Binding this site on a bacterial 5-oxoprolinase subunit B family protein posed a problem of mixed chemistry. Aromatic and aliphatic side chains, which gain from being shielded from water, lay among charged groups, which are costly to bury without a partner. A nanobody was varied against this surface, each variant being made from the best design so far, the template, and compared with it. None of these binders was made or assayed; all structures and binding effects were predictions.

Target sequence: MAVVYDGPDLAEVAGQTGLSEAEVVAAHTATPWRVAFGGFAPGFAYLVGGDPRLRVPRRAEPRTTVPAGSVGLAGEFSGVYPRASPGGWQLIGRTDVVLWDLDREPPALLAAGATVRFVAVPA

Starting nanobody: QVQLVESGGGLVQAGGSLRLSCAASGSLSNVVLMGWYRQAPGKQREVVATSYIGLPPEYADSVKGRFTISRDNDKNTVDLQMNNLKPEDTADYYCRAIELVGVDGPEDYWGQGTQVTVSS

Computed backbone of the complex, before any changes:
Amino acid sequence: MAVVYDGPDLAEVAGQTGLSEAEVVAAHTATPWRVAFGGFAPGFAYLVGGDPRLRVPRRAEPRTTVPAGSVGLAGEFSGVYPRASPGGWQLIGRTDVVLWDLDREPPALLAAGATVRFVAVPA
Amino acid sequence: QVQLVESGGGLVQAGGSLRLSCAASGSLSNVVLMGWYRQAPGKQREVVATSYIGLPPEYADSVKGRFTISRDNDKNTVDLQMNNLKPEDTADYYCRAIELVGVDGPEDYWGQGTQVTVSS
């Protein structure tokens, strides 16, 4: 999955983890993530198995609107917001991949047990 | 307020068995993980076994083939059957649960721990 790592919380995540922003991106992209389960919204998948250094708390105050395609971290999870919604995950990047499409079978791109690899791309 | 309560710890001889149990003291809905972690004196807490709702159980390499996690999603309980115990399994064992709450979760719960001592 191609990601532009220009999320509004990337610097804060770097500070909380003791990593540079480049090291956060390297850690997020270095290993495949696994879809553990879905929830929150159609097409949202909770990803596990990432680098344990990326564990950060949710934001104290959620954003009222998180853009579609936002890539976030919360606890041991990563995930991608399938559409604009409220959300408290720390946002490290964005993707143009469509996570939920009623014209697909199944509509969700990310199914339980699937593997996701993130790839950093320029804006 | 939900609390996780562990039981079944104790002193056992090497090669023996114990079964740990963990139950929530309140109502949890939409629990997506239950698991067991351990911490030996002077060491960092480490994962022993995890049961994510959408994945098969996963185990630390040091316990594979000896420990079995089992989970009852209706009762929000999780057990750890520990066989062929070794002195290096001596630790405080902690139950963990993750619940999806609020807009996008997750919420993390930990038990108080139960001591396991394996004598040589």

Numbering is sequential along each chain and follows no antibody scheme. Initially, the binder's V32 in CDR1 and Y52, I53 and L55 in CDR2 covered strand residues around target A36 and F37. Binder E58 and R96 formed salt bridges with target R34 and E76, respectively, and CDR3 extended to the target loops carrying F40, R58 and W89.

In the presence of Y52H and L55F, both in CDR2, predicted binding appeared diminished. Binder Y52 had rested on target A36, V48 and F77 while hydrogen bonding to E76, and binder L55 had touched A36. The variant could not be placed reliably, so neither replacement could be singled out, and the template was kept.

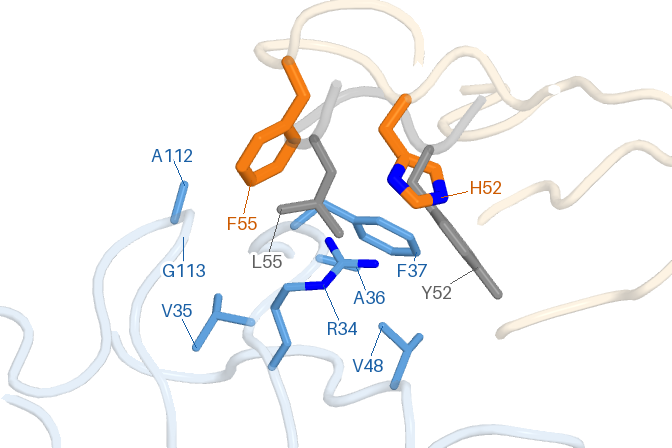
Y52H and L55F near target A36, F37 and V48, with old side chains gray, new ones orange and target residues blue. The close-ups each come from a single predicted structure, whose polar contacts are dashed; a bond that most other predictions lack is treated as absent in the text.

In simulations of the complex, the CDR3 variant carrying D104V and P106N was predicted to bind less favorably than the template and was discarded. Binder D104 had formed a salt bridge with target R58 and hydrogen bonds to Y81 and the G88 backbone, while binder P106 lay against F77 and W89. No dependable pose emerged, but a valine side chain could not have supplied those polar bonds.

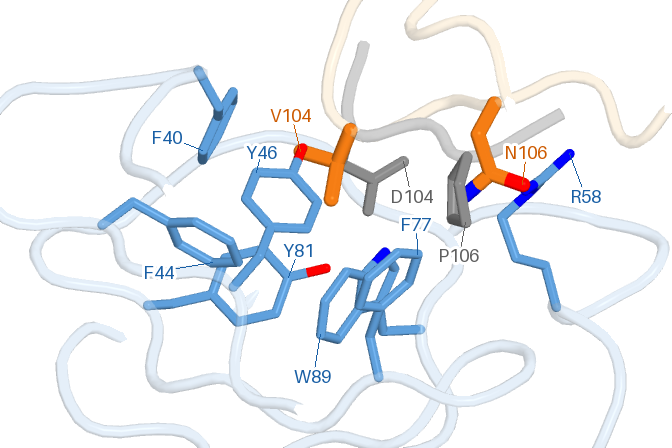
D104V and P106N among target R58, F77, Y81 and W89.

Against the target, the variant with G102T and G105Y in CDR3 was predicted to perform far better than the template, and replaced it. Binder G105 had only grazed target R58 and W89, whereas Y105 packed against R58 and made a backbone hydrogen bond to Y46, as binder D104 lost its own. Binder T102 merely brushed Y46. An aromatic ring suits the flat surface of arginine, making tyrosine the likelier contributor, although the replacements were not separated.

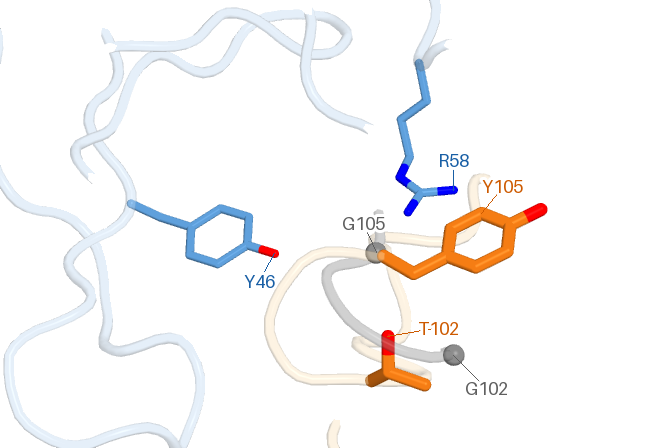
G105Y and G102T beside target Y46 and R58.

According to the model, combining V32M, I98P and L100Y likely diminished binding greatly, and none was retained. Binder V32 had contacted target F37, I98 had contacted F77, and L100 had spanned F37, G39, F40 and Y46. Proline may have distorted CDR3, or the larger side chains crowded the interface, but the pose was too uncertain to tell.

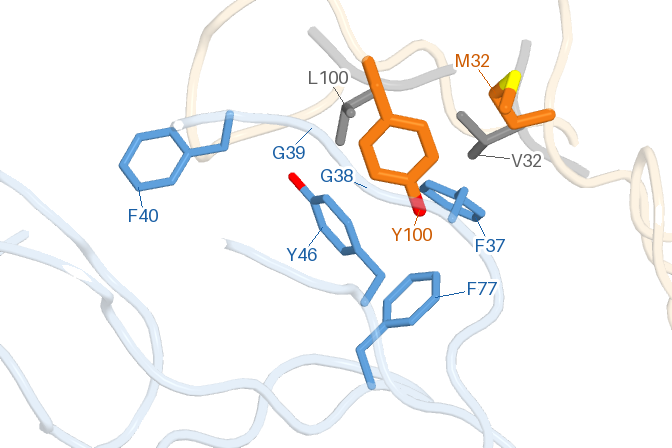
L100Y and V32M near target F37, F40 and Y46.

The affinity of the variant carrying G54W, L100F and P106L was estimated to be close to that of the template, which was kept. In CDR2, W54 preserved the backbone hydrogen bond to target A36 and added packing on V35 through G38 and A112. In CDR3, L106 gained contact with target F37 while F100 lost it. The added packing brought no net predicted benefit.

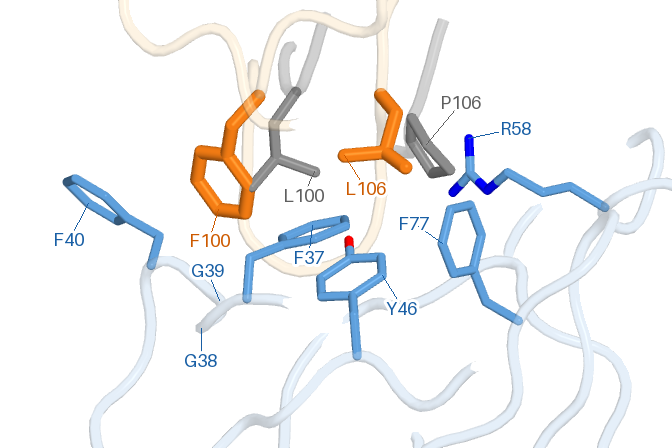
L100F and P106L beside target F37, F40, Y46 and F77.

With L100G and T102V present, modelled binding appeared weaker, and both were dropped. Glycine gave up all of the leucine's packing on target F37, G39, F40 and Y46, and binder V102 scarcely reached F40. Uncovering this aromatic patch was a plausible cause.

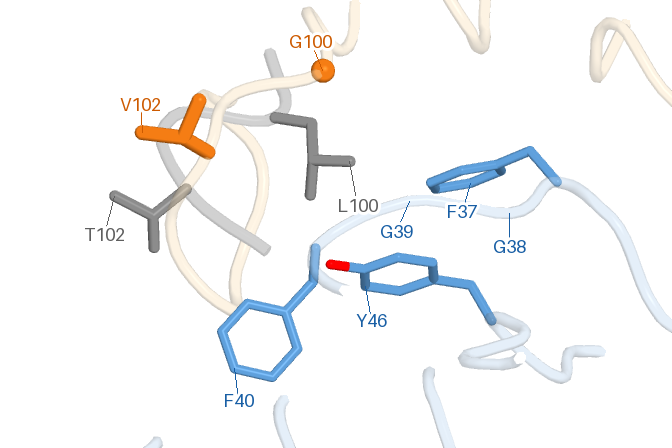
L100G and T102V near target F37, G39, F40 and Y46.

In the simulated complex, the variant with L55P and I98L was computed to bind less favorably than the template and was set aside. Binder P55 still touched target A36 and added G113, and binder L98 kept the contact with F77. However, binder Y52 lost its packing on F37 and its hydrogen bond to E76, suggesting that the rigid proline may have shifted CDR2.

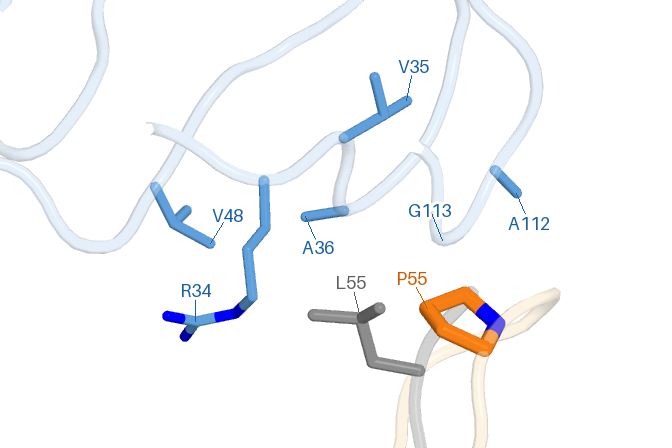
L55P beside target R34, A36 and G113.

The variant combining L33M, R96K and V101I performed better than the template in the predictions and took its place. Binder K96 maintained the salt bridge to target E76, while position 33 in CDR1 and position 101 in CDR3 had no persistent target contact before or after. Binder V32 and I53 gained packing on target F40, but CDR3 lost some contacts with F37 and Y46. These exchanges did not clearly explain the gain.

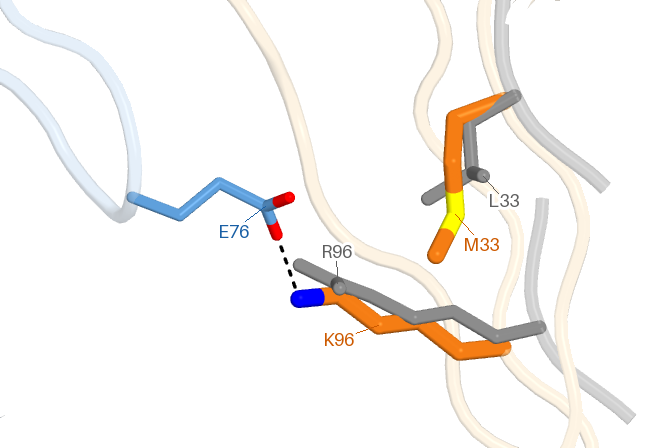
R96K and L33M, shown with target E76.

The model indicated that Y52H, K96R and L100Y together likely weakened binding greatly, so the template stood. No trustworthy pose was obtained. Arginine had already paired with target E76, so suspicion fell on the others: histidine might not reach E76 as binder Y52 had, and tyrosine might fit poorly where binder L100 met F40 and Y46.

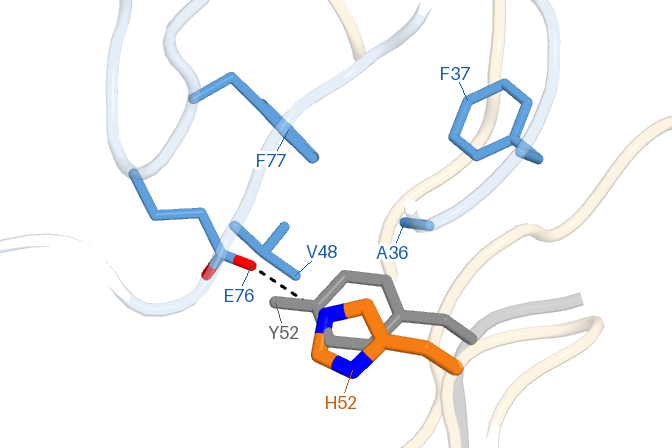
Y52H among target A36, V48, E76 and F77.

With G54N, V103I and D104L, affinity was estimated to be far lower than the template's, and the variant was rejected. Binder L104 packed on target F44 and Y81 but forfeited the R58 salt bridge and the hydrogen bonds to Y81 and G88. Binder N54 lost the backbone bond to A36, whereas I103 largely preserved valine's contacts. Nonpolar packing apparently could not compensate for the missing polar bonds.

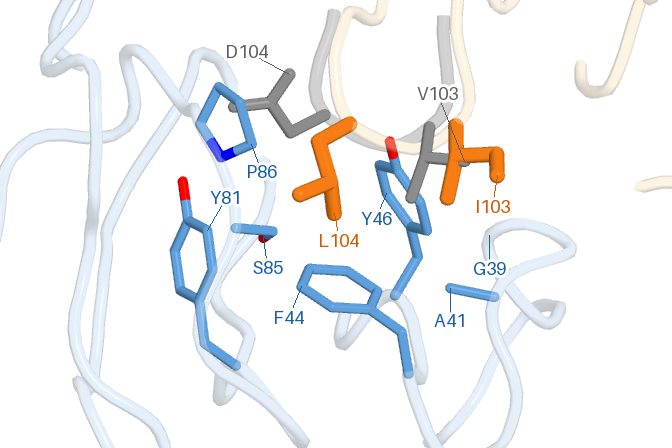
D104L and V103I near target A41, F44, Y46 and Y81.

In the presence of L55M and Y105G, computed binding appeared sharply diminished, and neither was kept. Binder M55 extended its packing from target A36 to R34 and V48, but neighboring G54 lost its backbone bond to A36. Glycine at binder position 105 left R58 only lightly touched. This agreed with a useful role for the tyrosine, though the CDR2 disturbance may also have mattered.

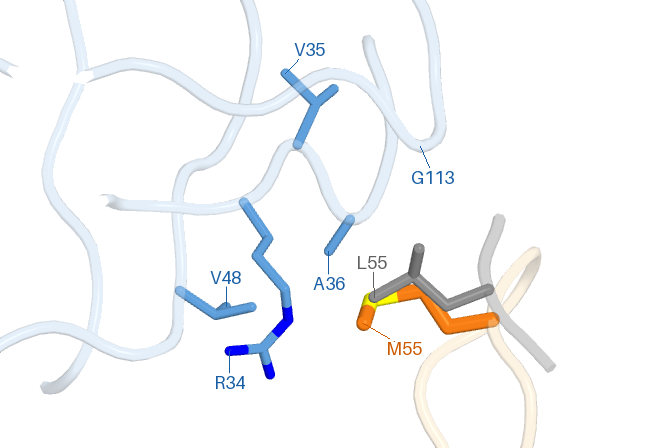
L55M beside target R34, A36 and V48.

In simulations, the CDR3 variant carrying K96R, I98L and V103S was predicted to bind more favorably and became the template. Binder R96 kept the salt bridge to target E76, and L98 stayed against F77. Binder S103 surrendered valine's packing on F40, A41 and F44, while binder L100 gained F37 and G39 and D104 gained F40. The smaller serine may have let the loop settle differently, but its effect was not isolated.

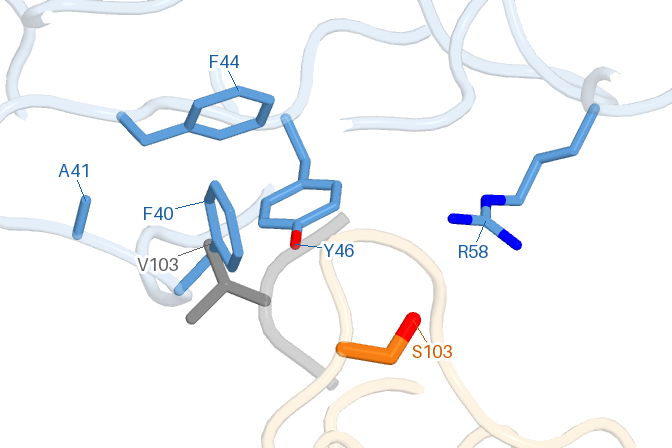
V103S near target F40, A41, F44 and Y46.

Against the target, the variant with Y52T and D104S was predicted to perform far worse than the template, which remained. Its placement was unreliable. Threonine lacked the ring with which binder Y52 covered target A36, F37, V48 and F77, and serine lacked the charge to pair with R58, so both CDR2 and CDR3 probably lost anchorage.

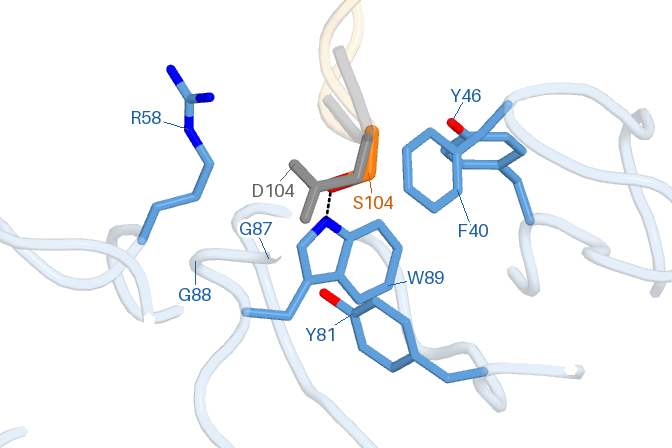
D104S among target R58, Y81, G88 and W89.

By the model's account, I53L with D104H likely diminished binding, and the pair was not adopted. Binder L53 only skimmed target F37, where isoleucine had packed. Binder H104 lay among F40, F44, Y81 and W89 and hydrogen bonded to the P86 backbone, but lost the bonds to R58, Y81 and G88. Despite its aromatic lining, this pocket seemed to prefer a carboxylate.

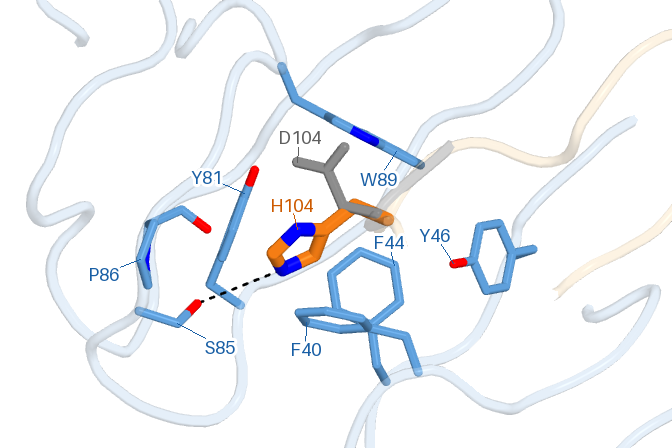
D104H among target F40, F44, Y81, P86 and W89.

The estimated affinity of the variant with L55F and Y105F was far below that of the template, which was retained. Binder F105 kept most of tyrosine's packing but lost target W89. Binder F55 left R34 and reached V35, A112 and G113, while elsewhere in CDR2, Y52 lost target F77, I53 lost F37 and G54 lost its bond to A36. Bulk at position 55 may have displaced the loop, although the missing hydroxyl could also have contributed.

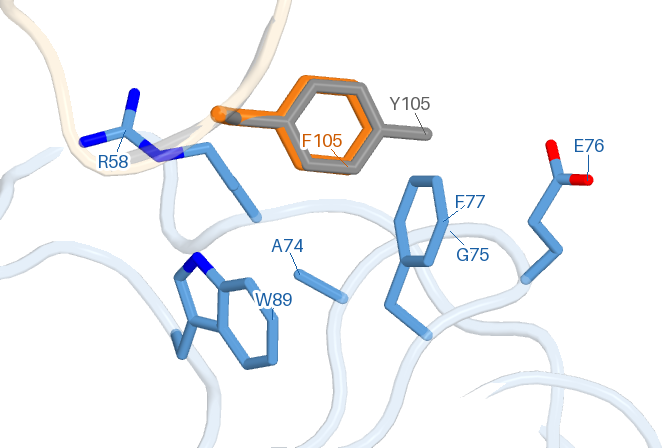
Y105F beside target R58, A74, F77 and W89.

With Y52K and L98I present, predicted binding appeared greatly diminished, and the template was unchanged. No reliable pose was found. Isoleucine at binder position 98 had contacted target F77 in earlier templates, making lysine the likelier cause. Its charge could in principle pair with target E76, but its flexible chain was probably a poor substitute for a ring.

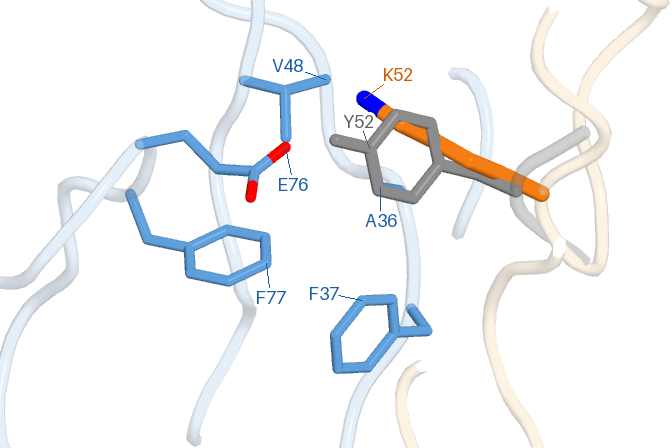
Y52K, laid onto the earlier design's pose, near target A36, F37, V48, E76 and F77.

The best design overall carried L33M, I98L, V101I, G102T, V103S and G105Y. Its interface was modelled with confidence, and it was predicted to bind far better than the starting nanobody.

Final sequence: QVQLVESGGGLVQAGGSLRLSCAASGSLSNVVMMGWYRQAPGKQREVVATSYIGLPPEYADSVKGRFTISRDNDKNTVDLQMNNLKPEDTADYYCRALELITSDYPEDYWGQGTQVTVSS

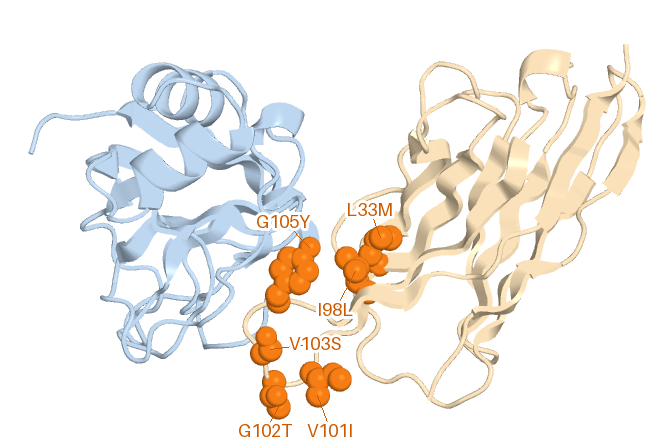
The final complex, with the target pale blue, the binder pale orange and side chains that differ from the start as orange spheres.

Because replacements always came in groups, the preferences at single positions remained inferences. The predictions favored a binder with aspartate at 104 to engage target R58, Y81 and G88, tyrosine at 105 to cover R58 and its surroundings, and tyrosine at 52 to span the nonpolar strand surface and reach E76. In support, they favored aliphatic side chains at binder positions 32, 53, 98 and 100 against target F37, F77 and Y46, leucine at 55, and arginine or lysine at 96 opposite E76. Binder E58 paired with R34 but was never varied. The changes to avoid were removing the carboxylate at 104, replacing either tyrosine, putting glycine or tyrosine at 100, and altering CDR2 in ways that broke the backbone hydrogen bond between position 54 and target A36.